Interviewer: The target is a YtkA-like domain-containing protein, with this sequence: MVAYAQERAEGMYMLRSEGELEWTEPSDENCHLEISVSDAGDKRFVPYLHVEATLVAEDGQAIGPFEVPFLWHPGLHHYGRNVEVPGDGRYTLRVRIAPPAFMRHDKANGRRYAETVEVEFEDVRIKTGRE

The starting design is a 79-residue minibinder: MIVRILYEYNDPDGPRLAIFEVEVDEDDEDAMEVLEEVIEMVKERLVNNKDEVEDFHDELKDHFKEKGVVAKVTLWQIK

Here is the predicted structure of the unmutated complex.
Amino acid sequence: MVAYAQERAEGMYMLRSEGELEWTEPSDENCHLEISVSDAGDKRFVPYLHVEATLVAEDGQAIGPFEVPFLWHPGLHHYGRNVEVPGDGRYTLRVRIAPPAFMRHDKANGRRYAETVEVEFEDVRIKTGRE
Amino acid sequence: MIVRILYEYNDPDGPRLAIFEVEVDEDDEDAMEVLEEVIEMVKERLVNNKDEVEDFHDELKDHFKEKGVVAKVTLWQIK
Repeated sequence: MVAYAQERAEGMYMLRSEGELEWTEPSDENCHLEISVSDAGDKRFVPYLHVEATLVAEDGQAIGPFEVPFLWHPGLHHYGRNVEVPGDGRYTLRVRIAPPAFMRHDKANGRRYAETVEVEFEDVRIKTGRE
Repeated sequence: MIVRILYEYNDPDGPRLAIFEVEVDEDDEDAMEVLEEVIEMVKERLVNNKDEVEDFHDELKDHFKEKGVVAKVTLWQIK
């Protein structure tokens, strides 16, 4: 199960070195893109994924593919990043998820996530700005 | 406190699912009261397409703002 959310670009803490966090504001980025990946059967978050996204504007301009890295959140973990897009509008969002390399425990259940997943969302409303 | 509200709506291509995720400070009694109002608004609202669910998301954000309370409202769209 793949879901998206869109927010205005957000600041976040970046780890600079051991024990040193730096709050970083977006520079030229005007959109925060969030991707949630969960198992459709057990509803659990799927960690350690390589998630790529591409945004296609109405005029056909493509932004990406770019990586959407894991993003820690006090409520729910997800994949997320700031991006720069040409402006407000309707976009096609393409999401590509490579099969993860993580080891899988359990003979019966360990056969999951062996294939590339591709999902396309049409008519994605993007409202640009900074929080 | 984070509340996730599963929301089913009808779209010309069939029923759709979304999640309204609302984050408030649970120690803010006014915000908790408005959260209860918003949960009821989500239960009662009927929308007919994706544009209307997006407009409803904006309406929910505006509702918290009009009540003078801090909240984060995220709309997750599922495929």

Where do they meet?

Designer: The binder's third strand pairs with the target's first, at Val2 and Tyr4. Its second helix faces the target's Arg90, Arg125 and Lys127, and its first strand touches the target loop carrying Gly75 and Leu76. Every structure here is computed, so each effect on binding is a prediction, not a measurement.

Interviewer: Do the binder replacements Asp58 to Trp and Ile78 to Leu weaken or strengthen binding?

Designer: They weaken it, by prediction. Asp58 forms salt bridges with the target's Arg125 and Lys127, and Ile78 rests against its Met1. Trp cannot supply that charge, but the mutant has no reliable pose to show which replacement hurts. The starting design remains the baseline.

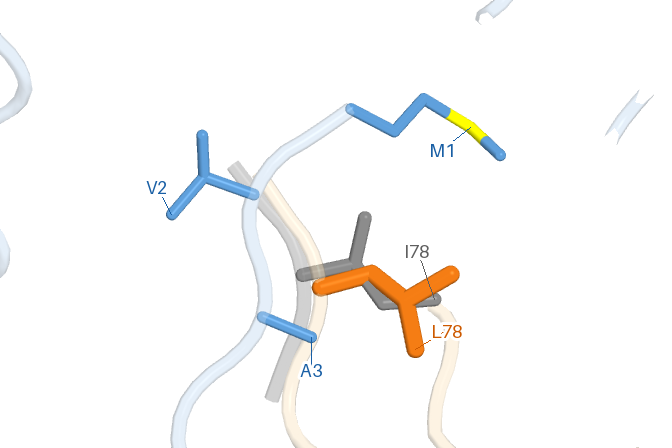
Ile78 to Leu near the target's Met1, Val2 and Ala3, with the old side chain gray, the new one orange and target residues blue. The close-ups each come from a single predicted structure, whose polar contacts are dashed; some don't hold up in repeat predictions, and the text doesn't count them.

Interviewer: What's Gln77 to Ile likely to do to binding?

Designer: Likely enhance it, and this becomes the baseline. The third-strand residue keeps its backbone hydrogen bond and packing with the target's Tyr4. It gives up a side-chain hydrogen bond, and binder Ile78 leaves the target's Met1. Ile may compensate by favoring a strand and offering the ring a nonpolar surface.

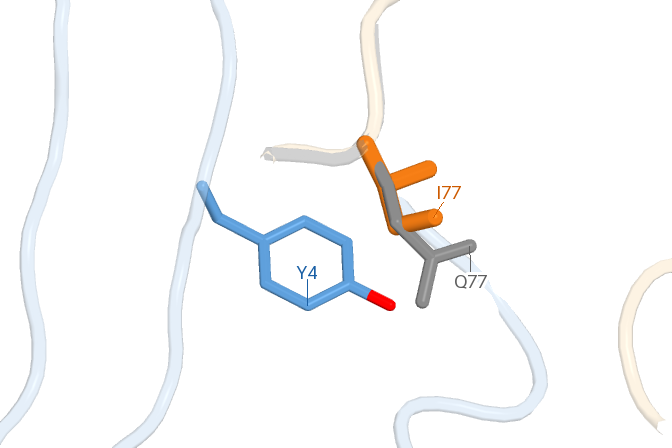
Gln77 to Ile beside the target's Tyr4.

Interviewer: Could Ile2 to Lys with Asp58 to Ala give the binder a tighter hold?

Designer: No, a much looser predicted hold, so the baseline stays. Ile2, on the first strand, lies against the target's Gly75, while Ala at 58 cannot replace Asp's salt bridges. Either change could matter, and the mutant's placement is too uncertain to say more.

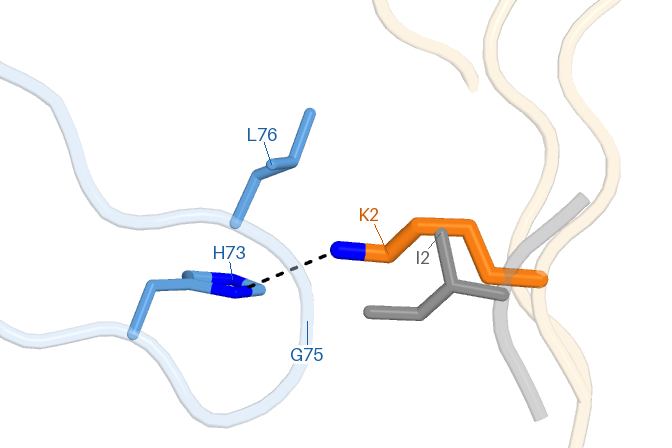
Ile2 to Lys near the target's His73, Gly75 and Leu76.

Interviewer: Do Pro12 to Gly and Ile77 to Glu weaken or strengthen binding?

Designer: They weaken it in the model and are dropped. Loop position 12 has no consistent target contact either way. Glu77 and binder Lys50 both gain hydrogen bonds to the target's Tyr4, so the contacts don't explain the decline. A floppier loop or a poorer strand former might.

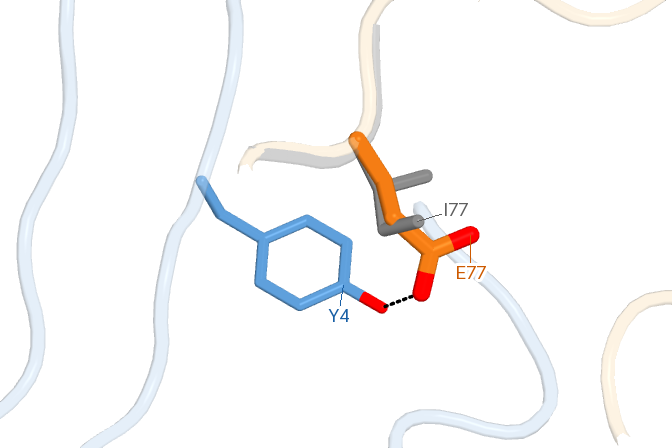
Ile77 to Glu beside the target's Tyr4.

Interviewer: What are Arg4 to Leu and Ile78 to Val likely to do?

Designer: Likely enhance binding, and both join the baseline. Leu4, on the first strand, meets the target's Leu76 as Arg did, plausibly a better nonpolar match. Val78 touches the target's Met1 and Ala3, where the baseline's Ile reaches only Ala3. Binder Glu21 also settles against the target's Gly75. Neither replacement can take sole credit.

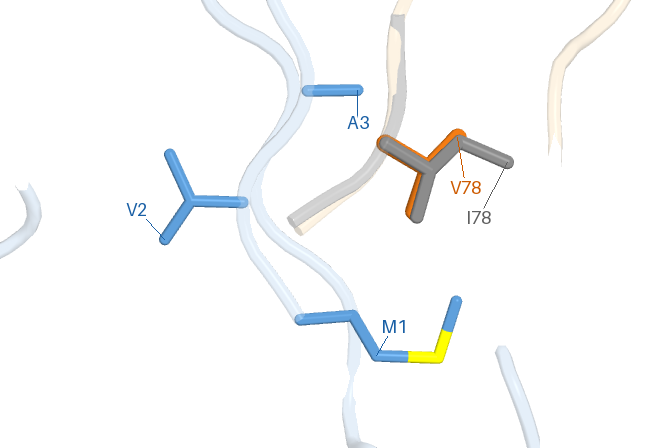
Ile78 to Val near the target's Met1, Val2 and Ala3.

Interviewer: Could Ile77 to His tighten the hold?

Designer: No, the predicted hold is far looser, so Ile stays. His keeps the same contacts with the target's Tyr4. Binder Lys50 and Glu54 gain polar contacts, but Glu21 loses the target's Gly75 and Leu76. A shift in the binder's seating may be involved, though the size of the drop is unexplained.

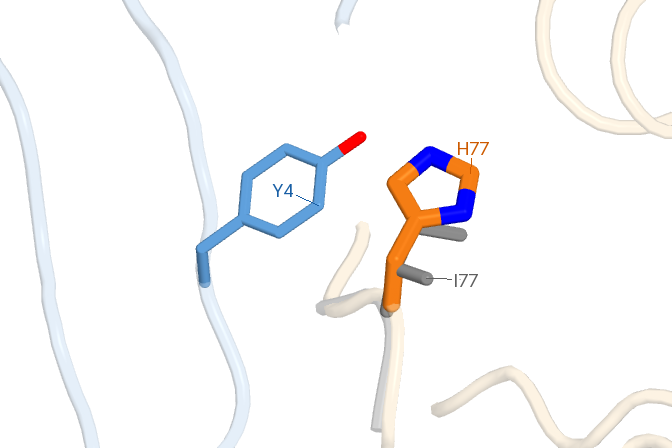
Ile77 to His beside the target's Tyr4.

Interviewer: Do Lys50 to Ile and Ile77 to Tyr weaken or strengthen binding?

Designer: They greatly weaken predicted binding, and neither is kept. Lys50, on the second helix, packs against the target's Asp123 and hydrogen-bonds to its backbone, while Ile makes no lasting contact. Binder Asp51 and Glu54 also lose their salt bridges to the target's Arg90. Tyr77 keeps the contacts with the target's Tyr4, which points toward the helix without clearing Tyr.

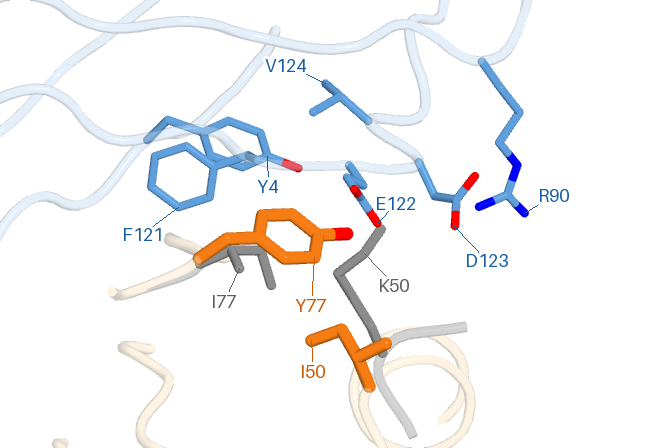
Lys50 to Ile and Ile77 to Tyr near the target's Tyr4, Arg90, Phe121 and Asp123.

Interviewer: What are Leu6 to Glu and Glu54 to Asp likely to do?

Designer: Likely enhance binding, giving a new baseline. On the first strand, Leu6 has no regular partner, but Glu forms a salt bridge with the target's Lys43. On the helix, Asp54 bridges both Arg90 and Arg125 of the target, where the baseline's Glu bridges only Arg90. Binder Lys50 also hydrogen-bonds to the target's Tyr4. Both acids plausibly help.

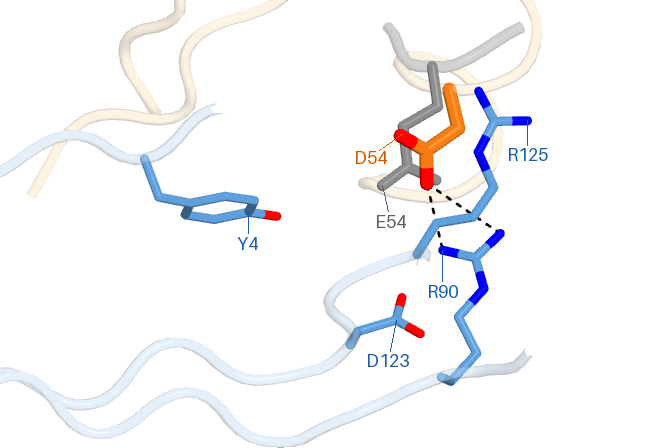
Glu54 to Asp near the target's Tyr4, Arg90, Asp123 and Arg125.

Interviewer: Could Glu23 to Arg with Trp76 to Val give a tighter hold?

Designer: No, a far looser one is expected, and the baseline stands. Second-strand position 23 only grazes the target either way. Trp76, on the third strand, spreads across the target's Ala3 to Ala5, Glu34 to Ser36, Leu76 and His78. Val merely brushes the first stretch, and binder Glu6 loses its salt bridge. The missing ring is the likelier cause.

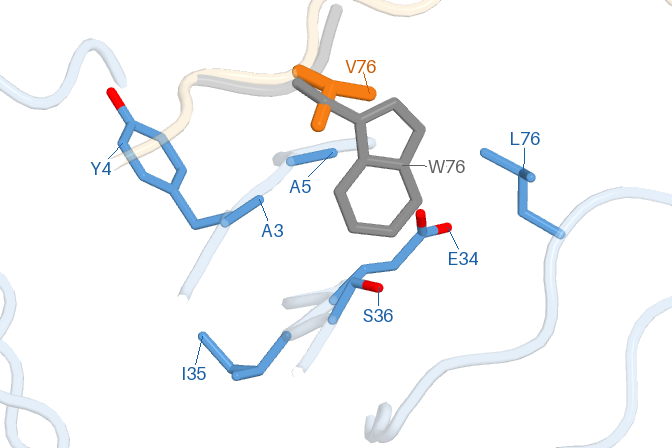
Trp76 to Val near the target's Ala3 to Ala5, Glu34 to Ser36 and Leu76.

Interviewer: Do Trp76 to Asn and Ile77 to Tyr weaken or strengthen binding?

Designer: They weaken it sharply in the model, so both are discarded. Small, polar Asn only skims the surface Trp covers. Tyr77 still meets the target's Tyr4 but misses Phe121, which Ile reaches in this baseline. Binder Ile2 and Glu21 also lose contacts with the target's loop. Again the large ring looks important, though it isn't changed alone.

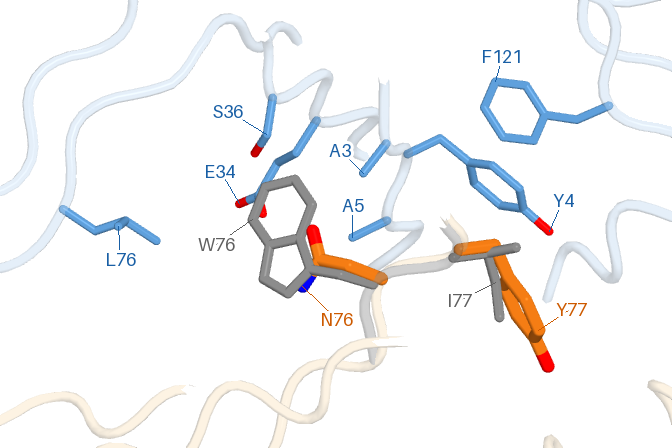
Trp76 to Asn and Ile77 to Tyr near the target's Tyr4, Ala5, Ser36 and Phe121.

Interviewer: What are Glu6 to Leu and Lys79 to Ile likely to do?

Designer: Likely diminish binding, so the baseline is unchanged. Leu6 gives up the salt bridge to the target's Lys43. At the binder's tip, Ile79 keeps the pairing with the target's Val2 and packing on Val119 and Phe121. It adds packing on Val2 but cannot make Lys's hydrogen bond to the Glu120 backbone. Either polar loss could count.

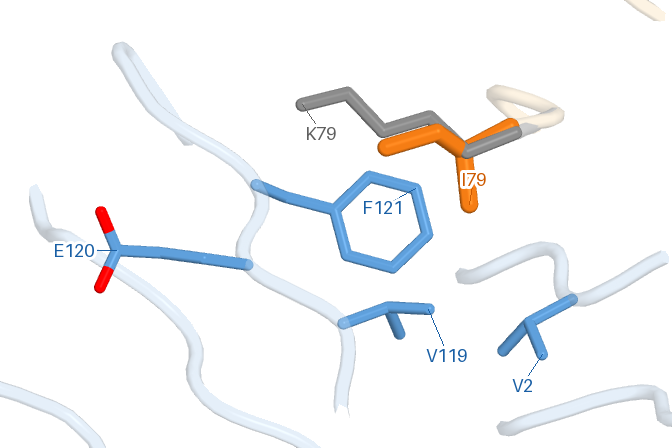
Lys79 to Ile near the target's Val2, Val119, Glu120 and Phe121.

Interviewer: Could Asp54 to Gln tighten the hold?

Designer: No, it loosens in the prediction, and Asp stays. Neutral Gln hydrogen-bonds to the target's Arg125 but forfeits both salt bridges. Binder Asp51 and Asp55 pick up Arg125, apparently without making up the difference. This suggests that charge matters at 54.

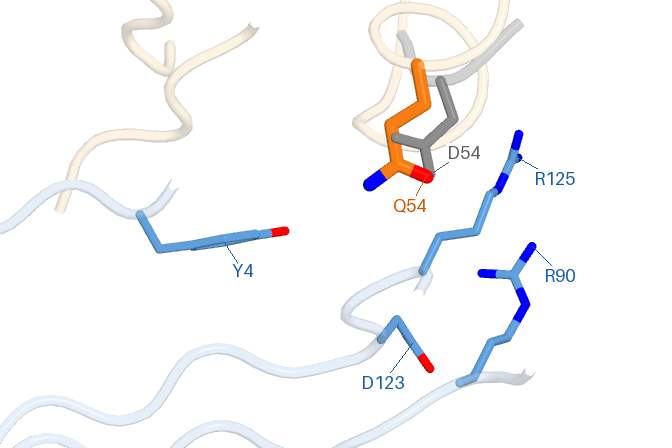
Asp54 to Gln near the target's Tyr4, Arg90, Asp123 and Arg125.

Interviewer: Does Thr74 to Phe weaken or strengthen binding?

Designer: It weakens predicted binding severely, so Thr remains. On the third strand, Thr74 lightly touches the target's Ala5, Glu7 and Glu34. A bulky nonpolar ring may not fit beside those acids, but that is a guess, since the mutant has no dependable pose.

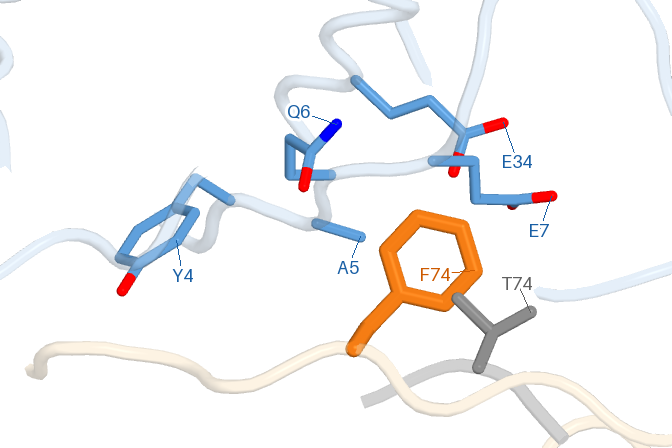
Thr74 to Phe, laid onto the baseline's pose, near the target's Ala5, Glu7 and Glu34.

Interviewer: What are Ile2 to Thr and Ile77 to Gln likely to do?

Designer: Likely diminish binding, and neither carries forward. Thr2 keeps the target's Gly75 but loses Pro74, while Gln77 keeps its Tyr4 but loses Phe121. Binder Lys72 also loses a salt bridge to the target's Glu7. Both replacements trade away nonpolar contact, which may explain the result.

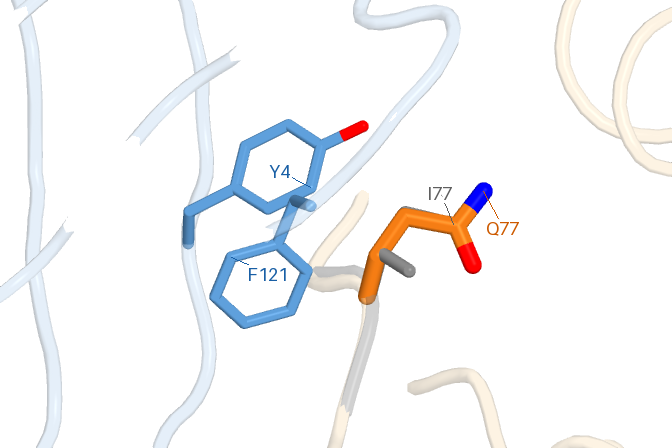
Ile77 to Gln near the target's Tyr4 and Phe121.

Interviewer: Could Leu4 to Glu with Asp54 to Tyr give a tighter hold?

Designer: No, the modeled hold is looser, so the baseline stays. Glu4 still touches the target's Leu76, but puts a charge beside a nonpolar group. Tyr54 packs on the target's Arg90 and Arg125 and makes new hydrogen bonds, yet forms no salt bridges. Either mismatch could be responsible.

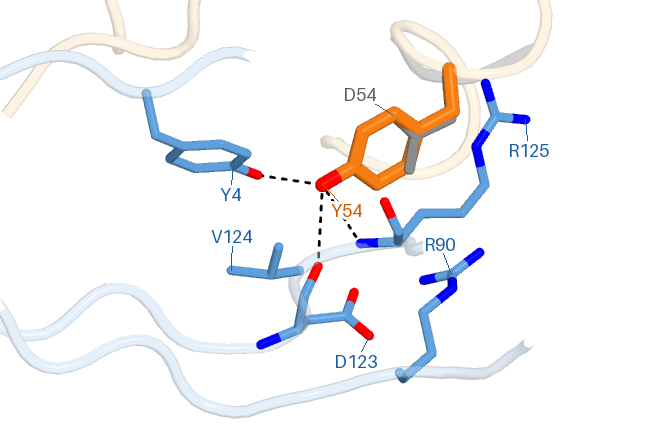
Asp54 to Tyr near the target's Tyr4, Arg90, Asp123 and Arg125.

Interviewer: Do Asp51 to Ser and Ile77 to His weaken or strengthen binding?

Designer: Neither; predicted binding is about steady, and the baseline is retained. On the helix, Ser51 gives up a salt bridge with the target's Arg90 but escapes repulsion from its Asp123. His77 keeps the target's Tyr4 and loses Phe121. Since His alone is so costly on an earlier baseline, its effect seems to depend on context, perhaps Ser51 or the intervening Glu6 and Asp54.

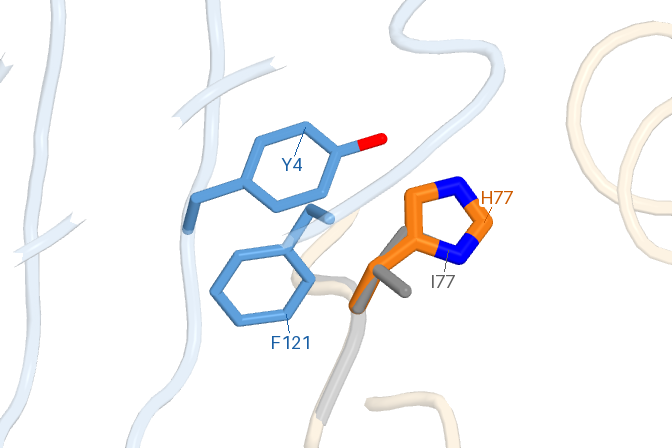
Ile77 to His near the target's Tyr4 and Phe121.

Interviewer: What's Lys50 to Glu likely to do?

Designer: Likely diminish binding, so Lys stays. Glu removes the like-charge pairing with the target's Arg90 and keeps a hydrogen bond to its Tyr4. However, it loses the contacts with the target's Asp123, and binder Asp54 loses Arg90. Lys seems to help seat the helix despite the positive charge nearby.

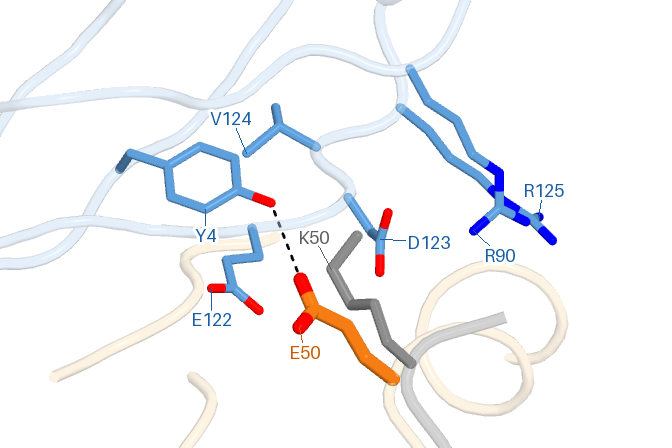
Lys50 to Glu near the target's Tyr4, Arg90, Asp123 and Arg125.

Interviewer: Which design comes out best overall?

Designer: The one carrying Arg4 to Leu, Leu6 to Glu, Glu54 to Asp, Gln77 to Ile and Ile78 to Val. It is predicted to bind far better than the start, with a confidently modeled interface.

Its sequence is: MIVLIEYEYNDPDGPRLAIFEVEVDEDDEDAMEVLEEVIEMVKERLVNNKDEVDDFHDELKDHFKEKGVVAKVTLWIVK

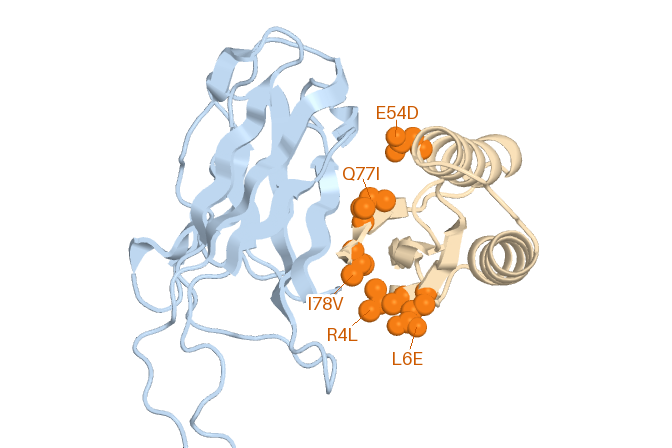
The final complex, with the target pale blue, the binder pale orange and side chains that differ from the start as orange spheres.

Interviewer: So what does this target want from a binder?

Designer: The predictions favor a strand that pairs with the target's Val2 and Tyr4, carrying a large aromatic at 76, branched nonpolar residues at 77 and 78, and Lys at 79. On the helix, they favor Lys50 against the target's Asp123 and acids at 54 and 58 facing its basic patch. On the first strand, nonpolar residues at 2 and 4 suit the target's loop, and an acid at 6 reaches its Lys43.

They disfavor a bulky ring at 74, a neutral residue at 54 and an acid at 50. Shrinking Trp76 or removing Asp58's charge also looks costly, although those changes, like the first-strand ones, appear only in pairs.